The nanobody covered a surface made largely of loops on a bacterial CDGSH-type iron-binding zinc finger protein, where aromatic and aliphatic side chains lay among charged ones.

Target sequence: MMKAGPRIKVTKDGPYEVHNIDRIMRYQIIPDDEGASEEYRADRKYDVAQNPVYVCRCGRTHRAPFCDGSHAAAGWDGEESAGFAPLEDGAEYFEGPNLRLADNPKFCAYARFCDAKGRVWNLINAGNDRADKQAIREAMLCPAGRLVMYDKESGEAYEPEYEPEVAVLEDPVTEASGPVFVKGGIEVESASGRSYEVRNRQTLCRCGRSHNKPFCDGSHAAQPVFKAAGEGENSEA

Starting nanobody, numbered sequentially along the chain: EVQLVESGGGLVQAGESLRLSCAASGSIFHIIDMGWYRQPPGKQREGVAAILFNRRKEYAESVKGRFAISKANAKNTVYLQMNSLRPEDTAVYYCKVGLVKTEYWGQGTQVTVSS

Every verdict on binding, like every structure, came from computation rather than measurement. Each design was made from the template, the best design up to that point. Changed residues were always the nanobody's, and their contact partners the target's.

The first design combined Asp33Glu in CDR1 with Arg55Tyr in CDR2. Asp33 had no stable contact, while Arg55 formed a salt bridge with Glu92 and rested against Pro105. With these changes, the nanobody was predicted to bind much as before, and the template stayed. In a shifted pose, Glu33 grazed Val225 and Tyr55 retained Pro105, suggesting that the salt bridge was dispensable.

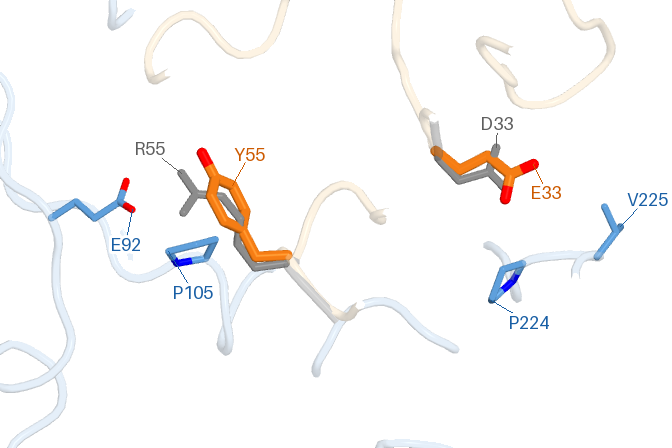
Arg55Tyr and Asp33Glu near target Glu92, Pro105 and Val225, with old side chains gray, new ones orange and target residues blue. Throughout, dashed lines are the polar contacts of just the one model drawn; the text goes by what most predictions agree on, which may be fewer bonds.

Phe29Leu and Phe53Thr replaced two rings, the first lying against Arg119 and the second against Cys108, Tyr110 and Gly218. The modelled interaction suffered. The nanobody moved, Leu29 met Asp115, and Thr53 only brushed Pro105, Cys108 and Tyr110. Threonine was probably too small to cover that patch.

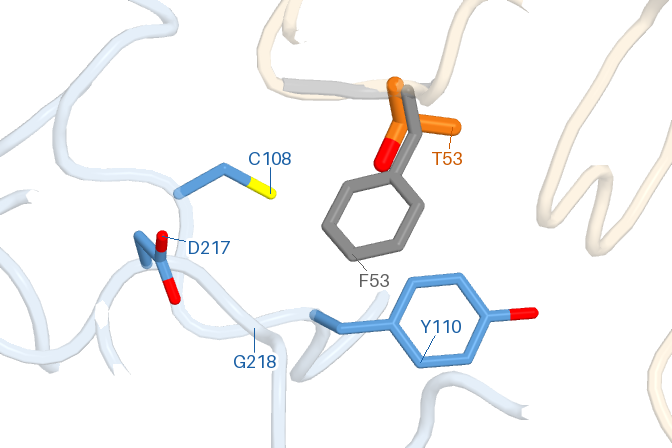
Phe53Thr beside target Cys108, Tyr110 and Gly218.

Phe29Leu was next paired with Arg56Lys, altering the ring on Arg119 and an arginine that lay against His211 and hydrogen-bonded to it. Set against the template, this variant was a weaker predicted binder. It could not be placed reliably, so no contacts explained the loss.

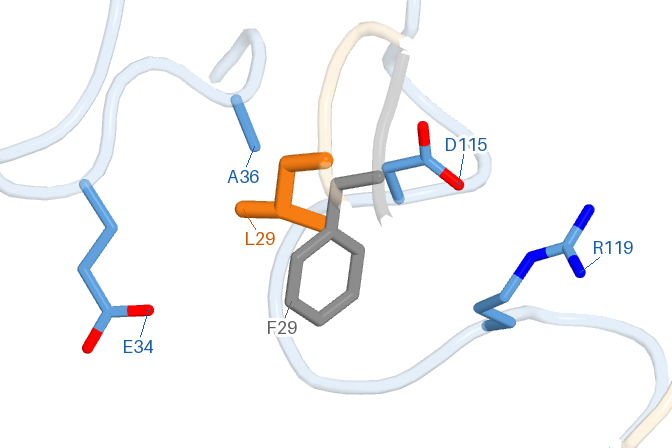
Phe29Leu near target Glu34, Asp115 and Arg119.

Ile31Pro and Asn54Tyr changed a residue that grazed Tyr110 and one that hydrogen-bonded to the Asp217 backbone. In the computation, the pair appeared to compromise binding severely. The pose was uncertain; proline may have distorted CDR1, or tyrosine may have been too bulky for the asparagine's site.

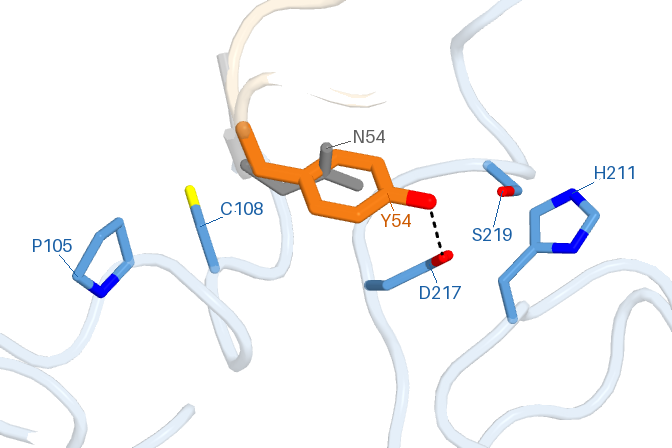
Asn54Tyr near target Pro105, Cys108 and Asp217.

Ile28Leu and Ile32Lys replaced two CDR1 residues without lasting target contacts. With both, the nanobody was expected to bind more avidly, and it became the template. Leu28 remained free of the target, but Lys32 lay against Tyr110. Elsewhere, nanobody Asp33 reached Val225, and Glu58 gained a hydrogen bond to that valine's backbone. Lysine's long chain can lie along an aromatic ring, making it the likelier contributor, although it was not tested alone.

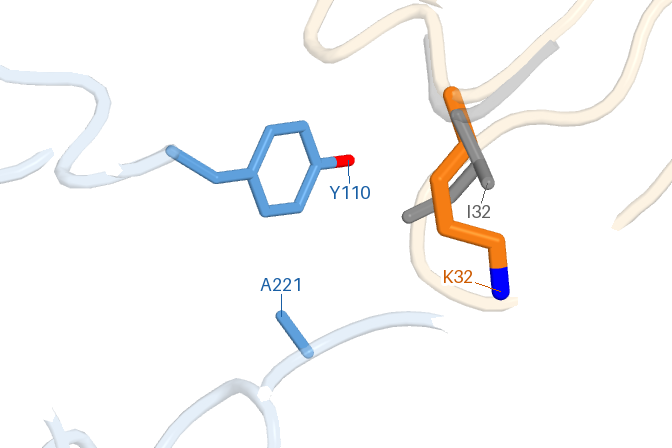
Ile32Lys beside target Tyr110 and Ala221.

Lys32Arg, Asn54Lys and Val100Ile followed. Lys32 had touched Tyr110, Asn54 had bonded to Asp217, and Val100 in CDR3 had rested on Tyr110 and Val173. The predicted interaction suffered greatly. No dependable pose emerged, but loss of the short amide at position 54, the least conservative change, was a plausible cause.

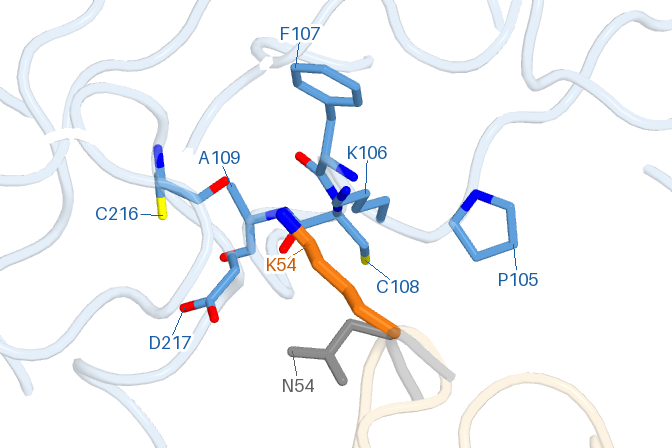
Asn54Lys, overlaid on the template's pose, near target Lys106, Cys108 and Asp217.

Leu52Ile and Phe53Asp altered CDR2 neighbours that contacted Val225 and the Cys108, Tyr110 and Gly218 patch, respectively. Compared with the template, the variant was computed to be a far weaker binder. Its placement was unresolved, though putting a carboxylate on a largely nonpolar patch would probably be costly.

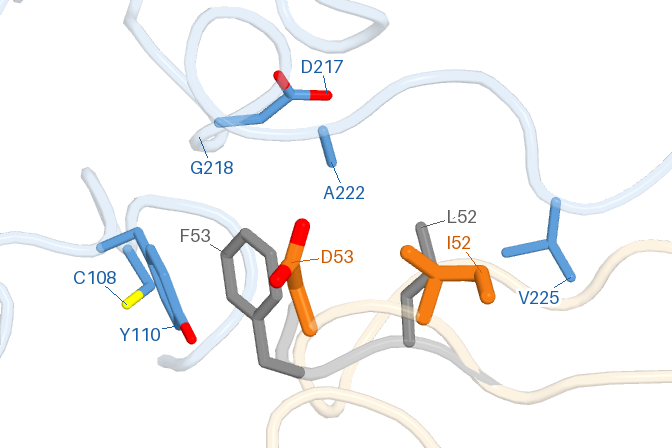
Phe53Asp and Leu52Ile, overlaid on the template's pose, near target Cys108, Tyr110 and Val225.

Asp33Asn, Phe53His and Asn54Asp changed the residues meeting Val225, the Tyr110 patch and the Asp217 backbone. According to the prediction, they appeared to impair binding sharply. The model settled on no trustworthy pose. Histidine is more polar than phenylalanine, and aspartate lacks asparagine's hydrogen-bond donor, so similar shape may not have been enough.

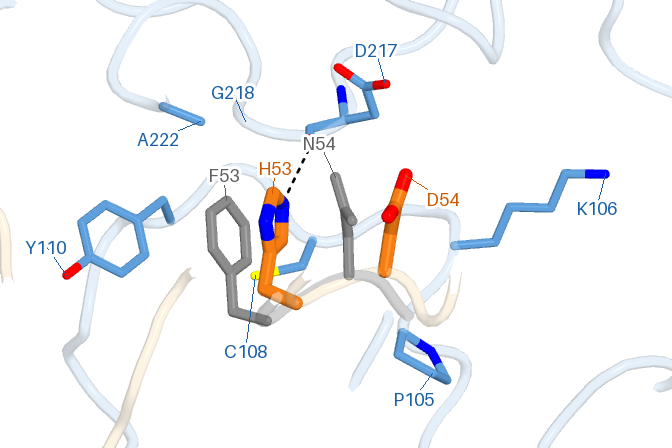
Phe53His and Asn54Asp near target Cys108, Tyr110 and Asp217.

Phe53Met, Arg55Tyr and Glu58Asp all fell in CDR2. Phe53 had covered its patch, Arg55 had engaged Glu92 and Pro105, and Glu58 had lain against Val225 and Phe226, bonding to their backbones. With these changes, the nanobody was predicted to bind far less avidly. Met53 kept Tyr110 and bonded through its backbone to Arg146, Tyr55 kept Pro105, and Asp58 touched both partners without the hydrogen bonds, perhaps for lack of reach. The shifted pose gained bonds to Arg119 and Glu175, which apparently did not offset losses that extended into CDR1.

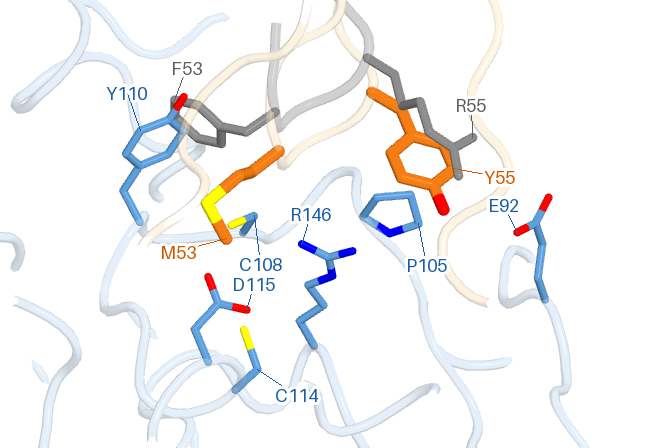
Phe53Met and Arg55Tyr near target Glu92, Pro105, Tyr110 and Arg146.

Arg55Gly, Val100Leu and Thr102Arg changed the partner of Glu92 and Pro105, the valine on Tyr110 and Val173, and a CDR3 residue with no persistent contact. The modelled interaction benefited, and this design became the template. Neither Gly55 nor Arg102 held a contact, while Leu100 met Val173 and Thr174, and nanobody Phe53 additionally reached Ala222. The larger leucine or a more flexible CDR2 may have helped.

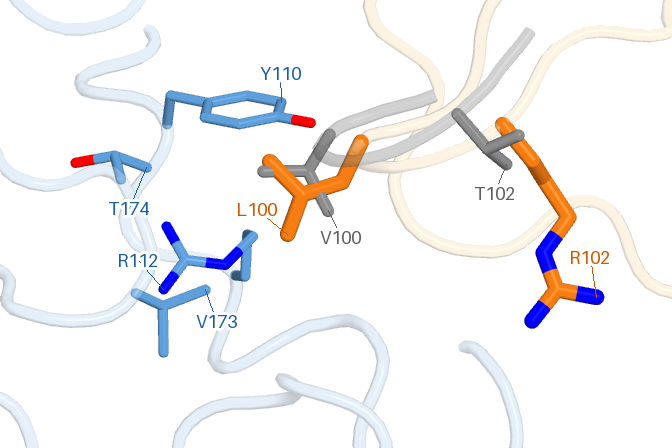
Val100Leu and Thr102Arg with target Tyr110, Val173 and Thr174.

His30Ser came with Glu58Lys. His30 in CDR1 had touched Ala36, Arg112 and Asp115, bonding to Asp115 through its side chain and to Tyr110 and Asp115 through its backbone. Glu58 had held the stretch from Pro224 to Phe226. Against the template, the variant was a roughly equivalent predicted binder and was not kept. Ser30 preserved the backbone bonds, while Lys58 touched Phe226 and formed a salt bridge with Glu231. In the altered pose, new contacts with Phe226 and Ala229 may have balanced those lost at Tyr110 and Val225.

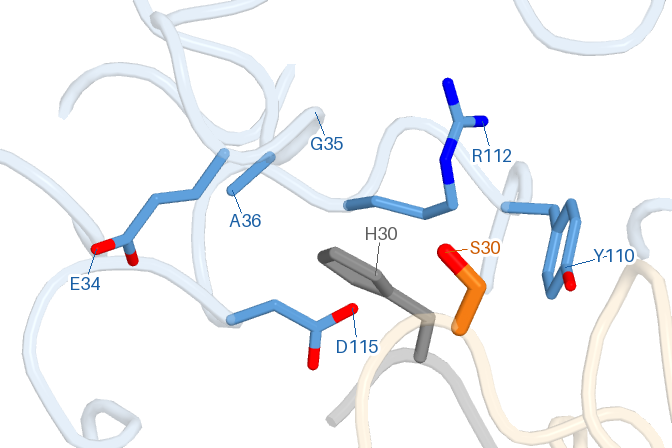
His30Ser near target Tyr110, Arg112 and Asp115.

Phe29Leu and Leu100Met replaced a ring now resting on Asp115 and the leucine on Val173 and Thr174. In the computation, they appeared to boost binding, and both entered the template. Leu29 touched Glu34 as well as Asp115, and Met100 spanned Tyr110, Arg112, Val173 and Thr174. Flexible, unbranched methionine probably fitted this site more fully, though Leu29 may also have contributed.

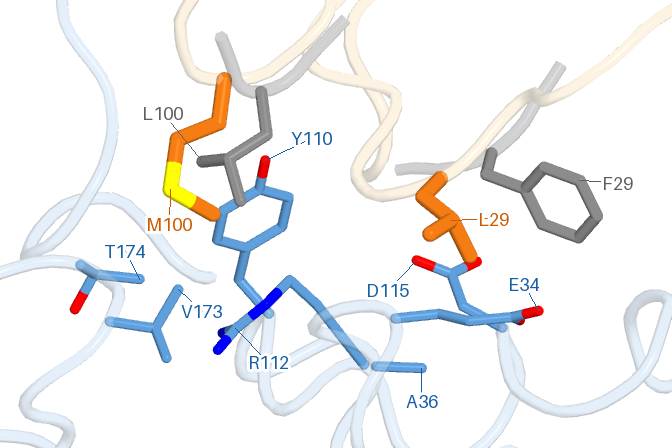
Leu100Met and Phe29Leu near target Glu34, Tyr110, Arg112, Asp115 and Val173.

Lys32Ile and Met100Leu restored earlier residues where lysine now only grazed Tyr110 and methionine bridged Tyr110, Arg112, Val173 and Thr174. With these reversions, the nanobody was expected to bind much less avidly. The pose moved, Ile32 made no stable contact, Leu100 retained only Tyr110, and nanobody His30 lost its hold on Gly35 and Arg112. The replaced residues may together have helped seat CDR1.

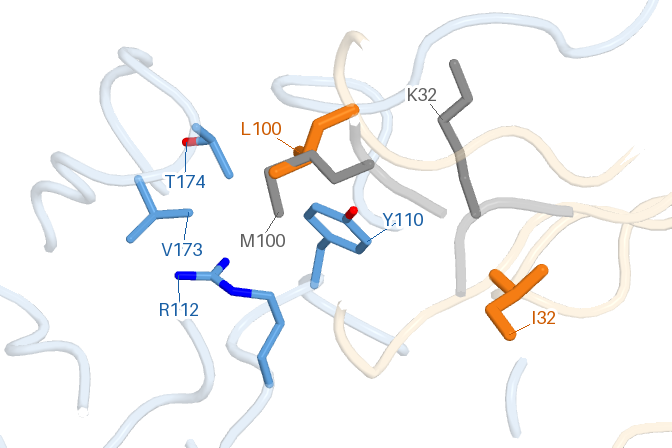
Met100Leu and Lys32Ile near target Tyr110, Arg112, Val173 and Thr174.

Leu28Phe and Asn54Ala changed a residue that skimmed Asp115 and Arg119 and the amide bonded to Asp217. The predicted interaction suffered heavily. No reliable pose was obtained, but alanine cannot make that side-chain bond, a possible cause consistent with the other replacements of Asn54.

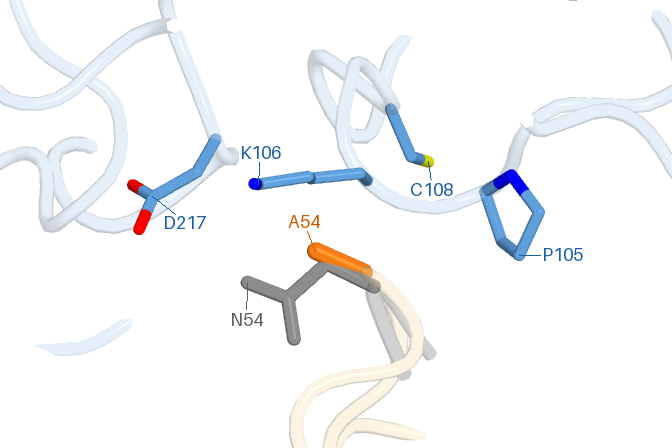
Asn54Ala near target Pro105, Cys108 and Asp217.

The best design overall carried Ile28Leu, Phe29Leu, Ile32Lys, Arg55Gly, Val100Met and Thr102Arg. It was predicted to bind far better than the starting nanobody, with a confidently modelled interface.

Final sequence: EVQLVESGGGLVQAGESLRLSCAASGSLLHIKDMGWYRQPPGKQREGVAAILFNGRKEYAESVKGRFAISKANAKNTVYLQMNSLRPEDTAVYYCKVGLMKREYWGQGTQVTVSS

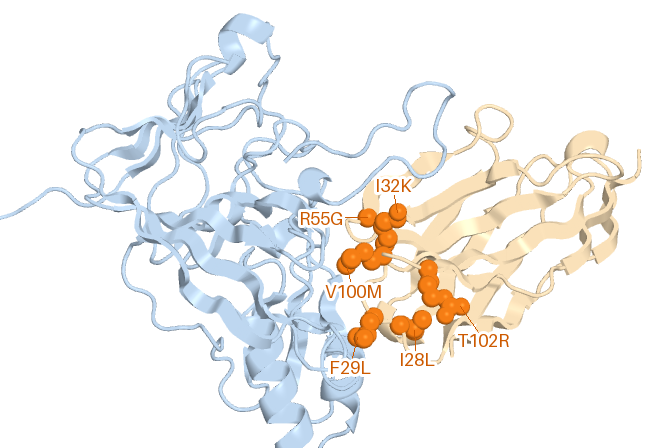
The final complex, with the target pale blue, the nanobody pale orange and side chains differing from the start as orange spheres.

The predictions favored surrounding target Tyr110 with a nonpolar ring at nanobody position 53, methionine at 100 and lysine at 32, alongside a small amide at 54 to bond with the Asp217 backbone. In CDR1, Leu29 and the backbone of residue 30 engaged target Asp115. Nanobody Asp33, Tyr37, Ala50, Leu52 and Glu58 enclosed target Val225 and Phe226, Arg56 met His211, and framework residues Asn73, Ala74 and Asn76 reached Phe94 or Arg119.

The Arg55 salt bridge appeared unnecessary, and Ser30 with Lys58 was tolerated. The predictions argued chiefly against replacing Phe53 or Asn54, since every design that did so fared worse, and against giving up Lys32 and Met100 together. Because changes always came in groups, these preferences for individual residues remained inferences.